# Nanobody substitutions against UPF0102 protein COX08_04450

The target was UPF0102 protein COX08_04450 from Candidatus Beckwithbacteria, or possibly one domain of it.

Target sequence: MVQTIVMEKTLQNNNSSSNYNQKLGKDGEDIAKKLLLEKGFTFIDSNFSCNLGEIDLIFSHRITIIFVEVKTRTSNHLGNPEEAITKGKLSHLRKAAQFFLLKNPQYKNFQPRIDVVAIDLATKDVRHYEAVY

Starting nanobody, numbered sequentially along the chain: QVQLVESGGGSVQPGGSLRLSCVVSGYPLFVLNVGWFRQVPGKGLEWVSGIRTLLKTTYYADSVKGRFTISQDNAKNTVYLQMNSLKPEDTAMYYCAATKDVSMALESFKYWGKGTQVTVSS

A model of the two together, with the target as the first chain:
Amino acid sequence: MVQTIVMEKTLQNNNSSSNYNQKLGKDGEDIAKKLLLEKGFTFIDSNFSCNLGEIDLIFSHRITIIFVEVKTRTSNHLGNPEEAITKGKLSHLRKAAQFFLLKNPQYKNFQPRIDVVAIDLATKDVRHYEAVY
Amino acid sequence: QVQLVESGGGSVQPGGSLRLSCVVSGYPLFVLNVGWFRQVPGKGLEWVSGIRTLLKTTYYADSVKGRFTISQDNAKNTVYLQMNSLKPEDTAMYYCAATKDVSMALESFKYWGKGTQVTVSS
């Protein structure tokens, strides 16, 4: 469902910088999702959005609920793909995570955690940073 | 459009070594899971080794542990199988196969190479 919606929006857009960034983000999210599934994490949701912010991926593992930020780049000449989340983006991520937990009380006893998956498509480097915030 | 081409097979004496290559084209290797399988004529397909390219986790059948090493080179879009201490029972047609799926069960492998022959004899 989520992938179908993103593909339809991507197909309707012009081949612009915004359209390219949407496709790059979806490719990165698909890679990150596969990585975490292969680690034995349980997929909960993707592209959760509310007025307070957005969450790229949500997983659980044992008694932990994991809110995942996916960072994707196509060039290693412009900077570091694991560059820290800005203060503002982190604030929105935390607010969206709180709202998700409010709406999903089945996770009330889970320990919340924020992870980053950094993907460099040019070097084919994928790194998972656990509990970084 | 994922294509796999094996190479590096040949004849070798017992105790010898060979390195098989599996070149992937039409799709990036680093998001595929790859397995090596082998078959003796008239017998079933046997799983040999596998690699999860994202995790860089390697797996081996008991019959080849300690003798075979699977590896990946993302820049060359290639998976290797280094086969050391070869035995006559390692004689088979060797196939590389790939899947886009998380599962590495045999039925998940949708893309197969044509195979390369390995013969171990005196």

All structures and binding effects below came from computation, and none was measured.

## CDR1 and CDR3

Trial 1 was Asn33Ile+Leu106Arg. In the starting nanobody, Asn33 hydrogen-bonded to target Glu38, and Leu106 had no steady contact. All told, the variant was predicted to bind more strongly, and it became the baseline. Ile33 packed on Glu38, while Arg106 made no lasting contact. The pose shifted, and a backbone hydrogen bond to target Lys34 passed from binder Lys100 to Asp101. Isoleucine may suit the nonpolar stem of the glutamate, but neither substitution could be credited alone.

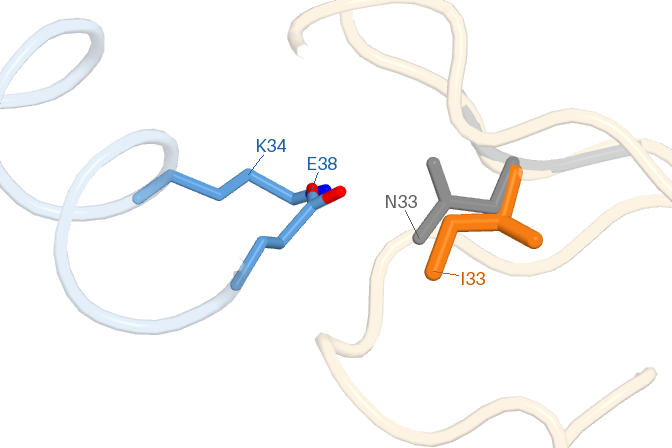
Asn33Ile near target Lys34 and Glu38, with the old binder laid onto the new pose (old side chain gray, new one orange, target residues blue). Throughout, dashed lines are the polar contacts of just the one model drawn; the text counts only contacts that most of the models share.

Trial 2, Val102Ile, enlarged a CDR3 residue that packed on target Lys34 and Glu38. Its predicted affinity, set against the baseline, came out about even, so valine stayed. Ile102 also reached target Leu37, and the backbone bond to Lys34 returned to binder Lys100 as the pose moved. The site apparently had room for another carbon without rewarding it.

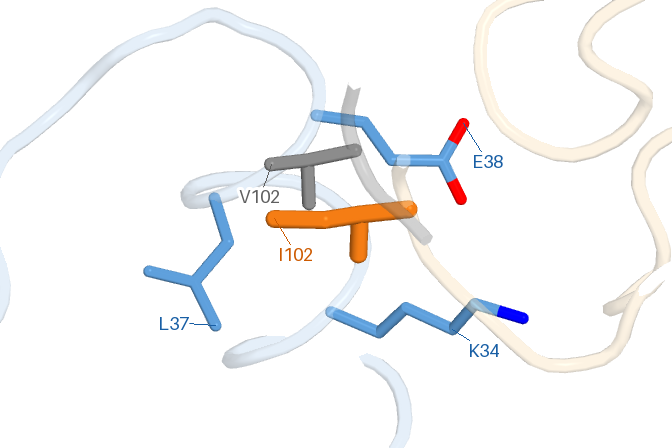
Val102Ile with target Lys34, Leu37 and Glu38.

Trial 3 was Pro28Leu+Val31Phe. Binder Pro28 rested on target Val2, while binder Val31 packed on target Ile31 and hydrogen-bonded through its backbone to Lys34. Under this pair, the modelled interface became far weaker, and both were dropped. No reliable pose emerged. Phenylalanine may have crowded the target helix, or losing proline may have loosened CDR1.

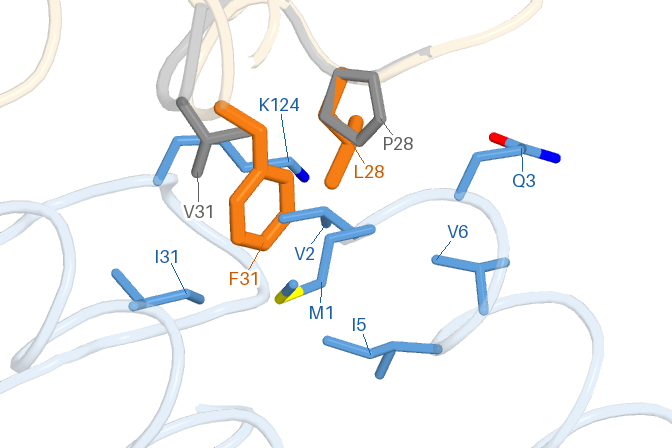
Pro28Leu+Val31Phe laid onto the baseline pose, with target Val2, Ile31, Lys124 and nearby N-terminal residues.

## CDR2 and its neighbouring loops

Trial 4, Leu54Glu, replaced a CDR2 leucine lying against target Lys34, Leu35 and Val126. The variant was predicted to bind far more weakly and was discarded. It could not be placed on the target with confidence. The likely cause was a charge forced into a largely nonpolar site between helix and strand, where shedding water is costly and target Glu38 lies nearby.

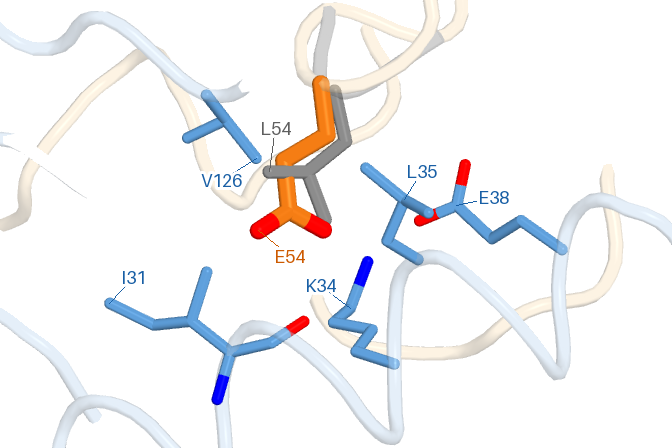
Leu54Glu laid onto the baseline pose, among target Ile31, Lys34, Leu35, Glu38 and Val126.

Trial 5, Asp101Glu, lengthened the CDR3 residue whose backbone bonded to target Lys34. Computed affinity came out roughly level with the baseline, which was kept. The pose shifted and Glu101 only grazed Lys34, suggesting that this particular bond was dispensable.

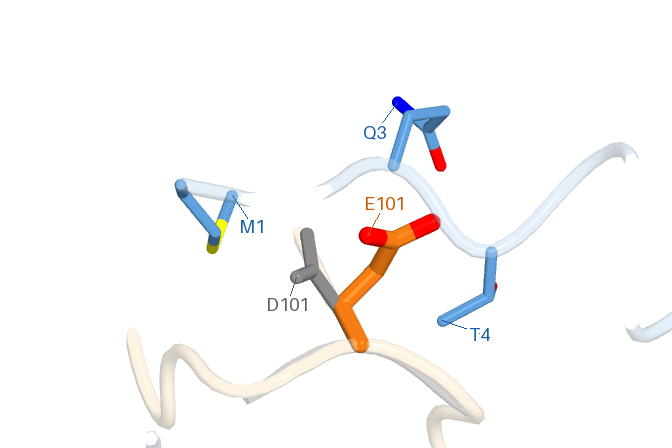
Asp101Glu with target Met1, Gln3 and Thr4, the old binder laid onto the new pose.

Trial 6 was Pro28Thr+Leu55Val. Binder Pro28 touched target Val2, and Leu55 spanned target Leu35, Glu38 and Lys39. The predicted interface became weaker, so neither was retained. Thr28 brushed target Lys124, and Val55 reached only Leu35. In the altered pose, binder Phe30 left target Ile31, and binder Val31 lost its bond to Lys34. Valine was probably too short to cover the helix, though the proline change could also have unsettled CDR1.

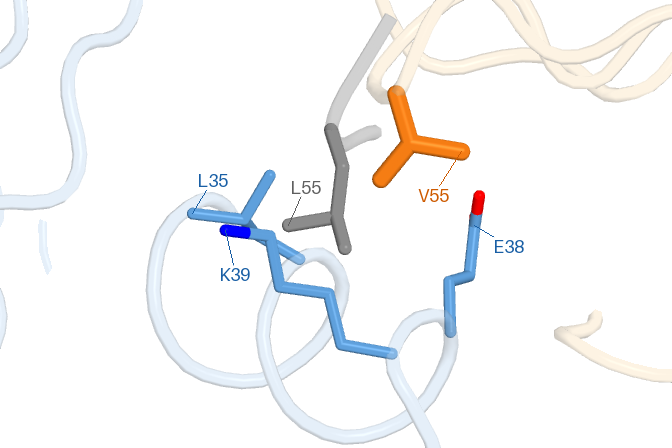
Leu55Val with target Leu35, Glu38 and Lys39.

Trial 7, Thr53Pro, changed a CDR2 residue with no regular target contact. Overall, the variant was predicted to bind more strongly and became the baseline. Pro53 also stayed off the target, but the pose adjusted, and binder Lys56 gained a salt bridge with target Asp125 and a hydrogen bond to the backbone of Val126. Proline restricts its own backbone, so it plausibly held CDR2 in a shape that presented Lys56 to the strand.

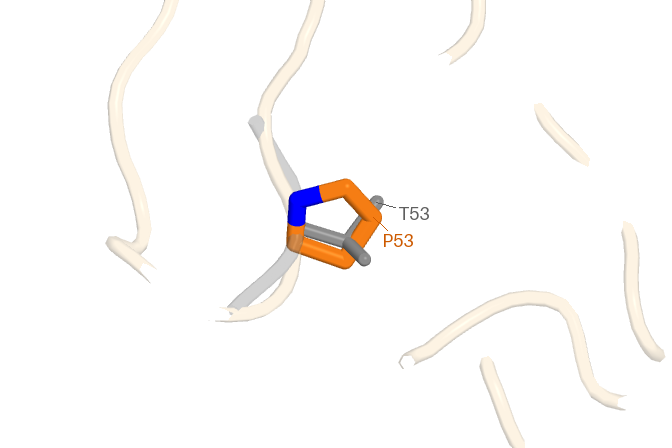
Thr53Pro, with no target residue close enough to draw.

Trial 8 was Leu32Ile+Arg52Ser. Binder Leu32 lightly touched target Lys34, and Arg52 formed a salt bridge with target Glu38. Predicted affinity fell far behind the baseline, and the pair was set aside. The pose shifted, Ile32 had no stable contact, and Ser52 made only a hydrogen bond to Glu38. Losing the charge pairing was the likeliest cause, although the two substitutions were not separated.

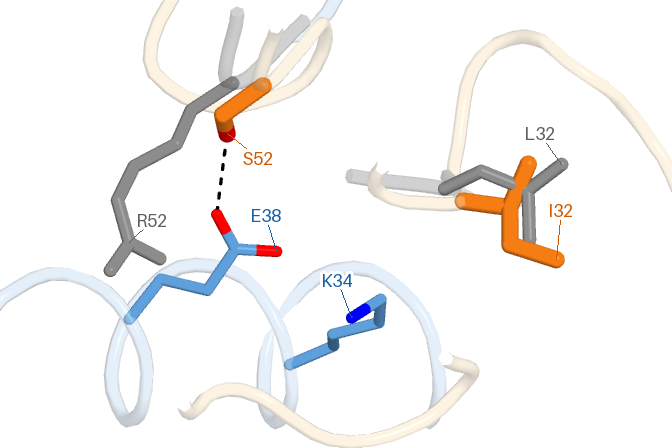
Leu32Ile+Arg52Ser with target Lys34 and Glu38.

## Around CDR1 and the target helix

Trial 9, Val34Ser, altered a binder residue that made no consistent contact with the target. The modelled interface became stronger, and this variant took over as the baseline. Ser34 did not engage the target either. The pose moved, bringing binder Lys56 near target Arg127, a pairing of like charges that would ordinarily be unfavorable. The contacts did not explain the gain.

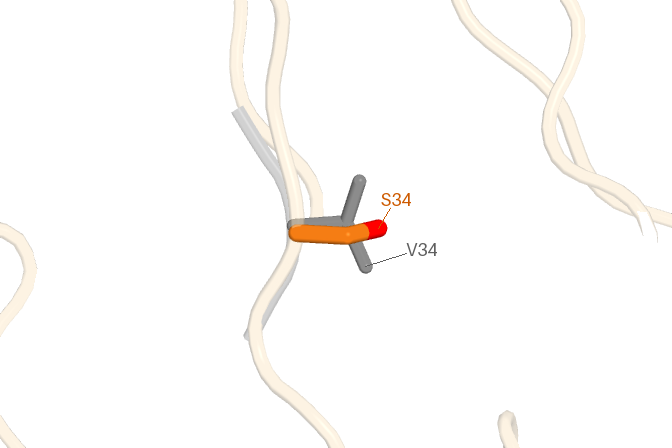
Val34Ser, with no target residue within drawing range.

Trial 10 was Phe30Ala+Val102Asn. Binder Phe30 packed on target Ile31, Lys124 and Val126, and Val102 now lay on target Leu37 and Glu38. All told, the variant was expected to bind far more weakly, and it was dropped. No dependable pose was found. Alanine removed a broad ring and asparagine made a nonpolar contact polar, so either could have undermined the packing.

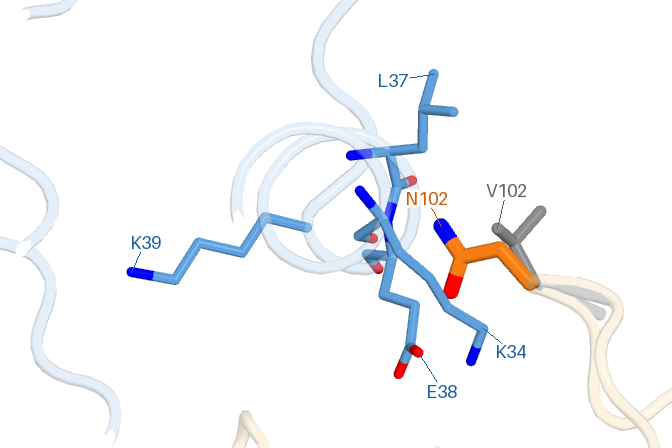
Val102Asn laid onto the baseline pose, with target Lys34, Leu37, Glu38 and Lys39.

Trial 11 was Val31Asp+Leu54Val. Binder Val31 sat on target Ile31 and bonded to Lys34, while Leu54 covered target Lys34, Leu35 and Val126. Computed affinity came out far behind, leaving the baseline unchanged. The binding arrangement was unresolved. Aspartate would put a charge against isoleucine, and valine might fall short of bridging helix and strand, but their shares of the loss were unknown.

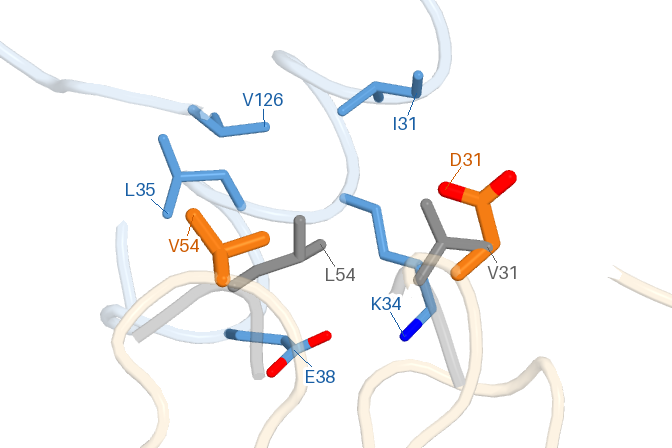
Val31Asp+Leu54Val laid onto the baseline pose, with target Ile31, Lys34, Leu35, Glu38 and Val126.

Trial 12 was Ile33Asn+Asp101Asn. Binder Ile33 packed on target Glu38, and the Asp101 backbone bonded to target Lys34. Under these substitutions the predicted interface weakened, and the baseline stood. Asn33 regained its hydrogen bond to Glu38, while Asn101 scarcely met Lys34, which bonded to the binder's Lys100 backbone instead. Binder Leu54 picked up target Ile31, Phe30 lost target Val126, and Lys56 moved away from target Arg127. Together with trial 1, this suggested a preference for isoleucine at 33, without isolating it.

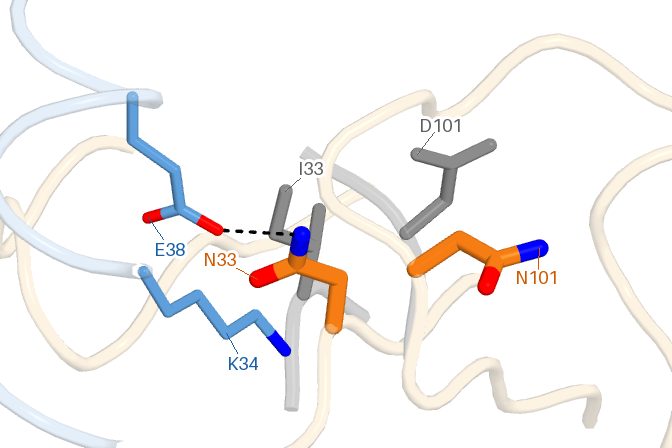
Ile33Asn+Asp101Asn with target Lys34 and Glu38.

Trial 13 was Phe30Ile+Ile33Phe. Binder Phe30 lay across target Ile31, Lys124 and Val126, and Ile33 against Glu38. The variant was predicted to bind far more weakly and was not kept. It had no trustworthy pose. Both positions stayed hydrophobic, so shape probably mattered, with too little reach at 30, too much bulk at 33, or both.

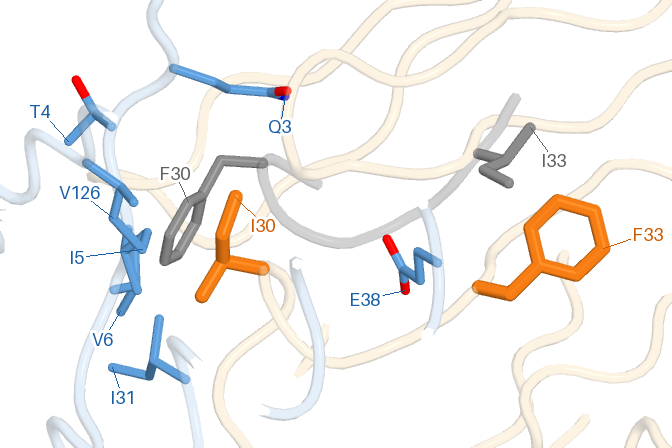
Phe30Ile+Ile33Phe with target Ile31, Glu38, Val126 and Gln3 through Val6.

Trial 14, Ile33Tyr, changed only the binder isoleucine resting on target Glu38. Modelled affinity landed far behind the baseline, so isoleucine stayed. Tyr33 found no steady contact. The backbone bond to target Lys34 moved from binder Asp101 to Lys100, and binder Lys56 again left target Arg127. An aromatic ring seemed to fit poorly here, consistent with trial 13.

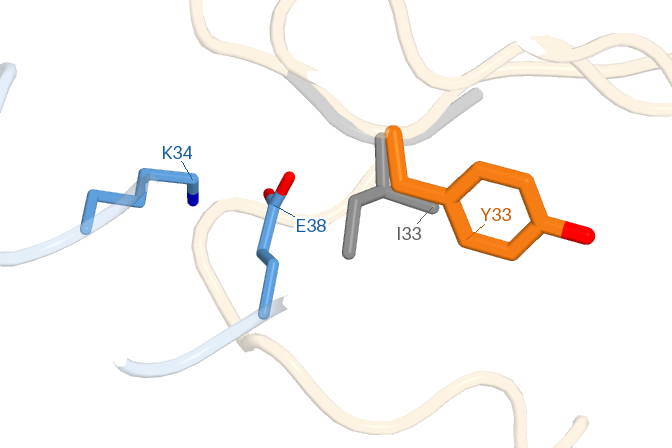
Ile33Tyr with target Lys34 and Glu38.

Trial 15, Asp101Ser, removed the charge from the binder residue whose backbone bonded to target Lys34. The predicted interface became neither clearly stronger nor weaker, and aspartate was retained. Ser101 kept the bond despite a shift in pose. A main-chain bond needs no particular side chain, which may explain the tolerance.

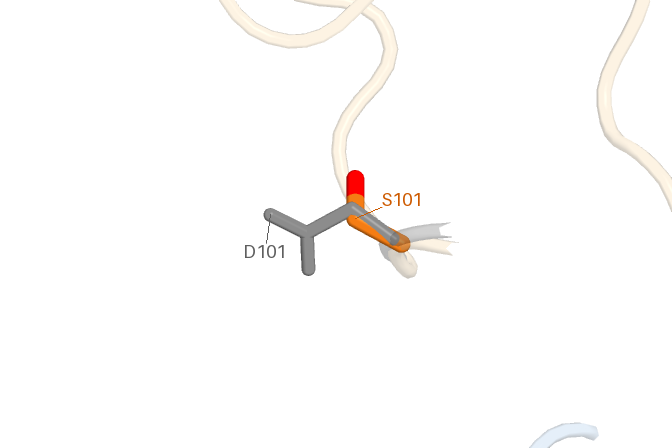
Asp101Ser, with no target residue near enough to show.

## The whole interface

The best design was the trial 9 variant, carrying Asn33Ile+Val34Ser+Thr53Pro+Leu106Arg. It was predicted to bind far more strongly than the starting nanobody, with a confidently modelled interface.

Its sequence: QVQLVESGGGSVQPGGSLRLSCVVSGYPLFVLISGWFRQVPGKGLEWVSGIRPLLKTTYYADSVKGRFTISQDNAKNTVYLQMNSLKPEDTAMYYCAATKDVSMARESFKYWGKGTQVTVSS

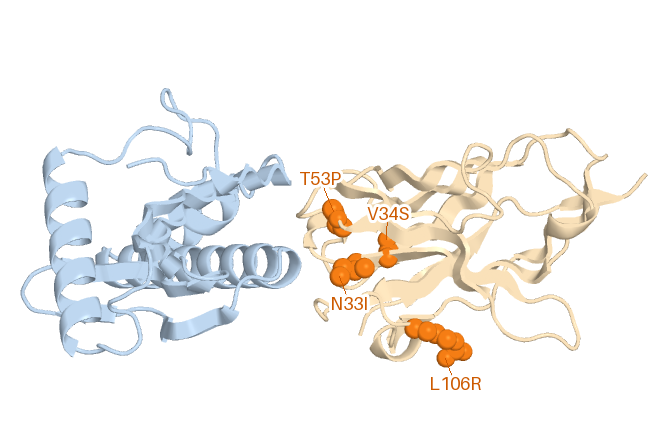
The final complex, with the target pale blue, the binder pale orange and side chains that differ from the start as orange spheres.

The predictions favored nonpolar coverage of the target's helical face, from Ile31 to Lys39, and the adjoining strand around Val126. Binder Phe30 and Leu54 bridged the two, with Val31, Ile33, Leu55 and Val102 along the helix and framework Asn74 against target Lys124. The preferred side chains were a ring at 30, leucines at 54 and 55, and compact branched residues at 31, 33 and 102, though much of this evidence came from paired substitutions.

Positive charge was favored opposite the target's acids, with binder Arg52 meeting Glu38 and Lys56 meeting Asp125. Away from direct contact, the predictions preferred proline at binder position 53 and serine at 34, while position 101 accepted aspartate, glutamate or serine. They argued most directly against glutamate at 54 and tyrosine at 33. With less certainty, they also disfavored bulk or charge at 31, asparagine at 102, replacing Pro28, and shortening Phe30, Arg52, Leu54 or Leu55.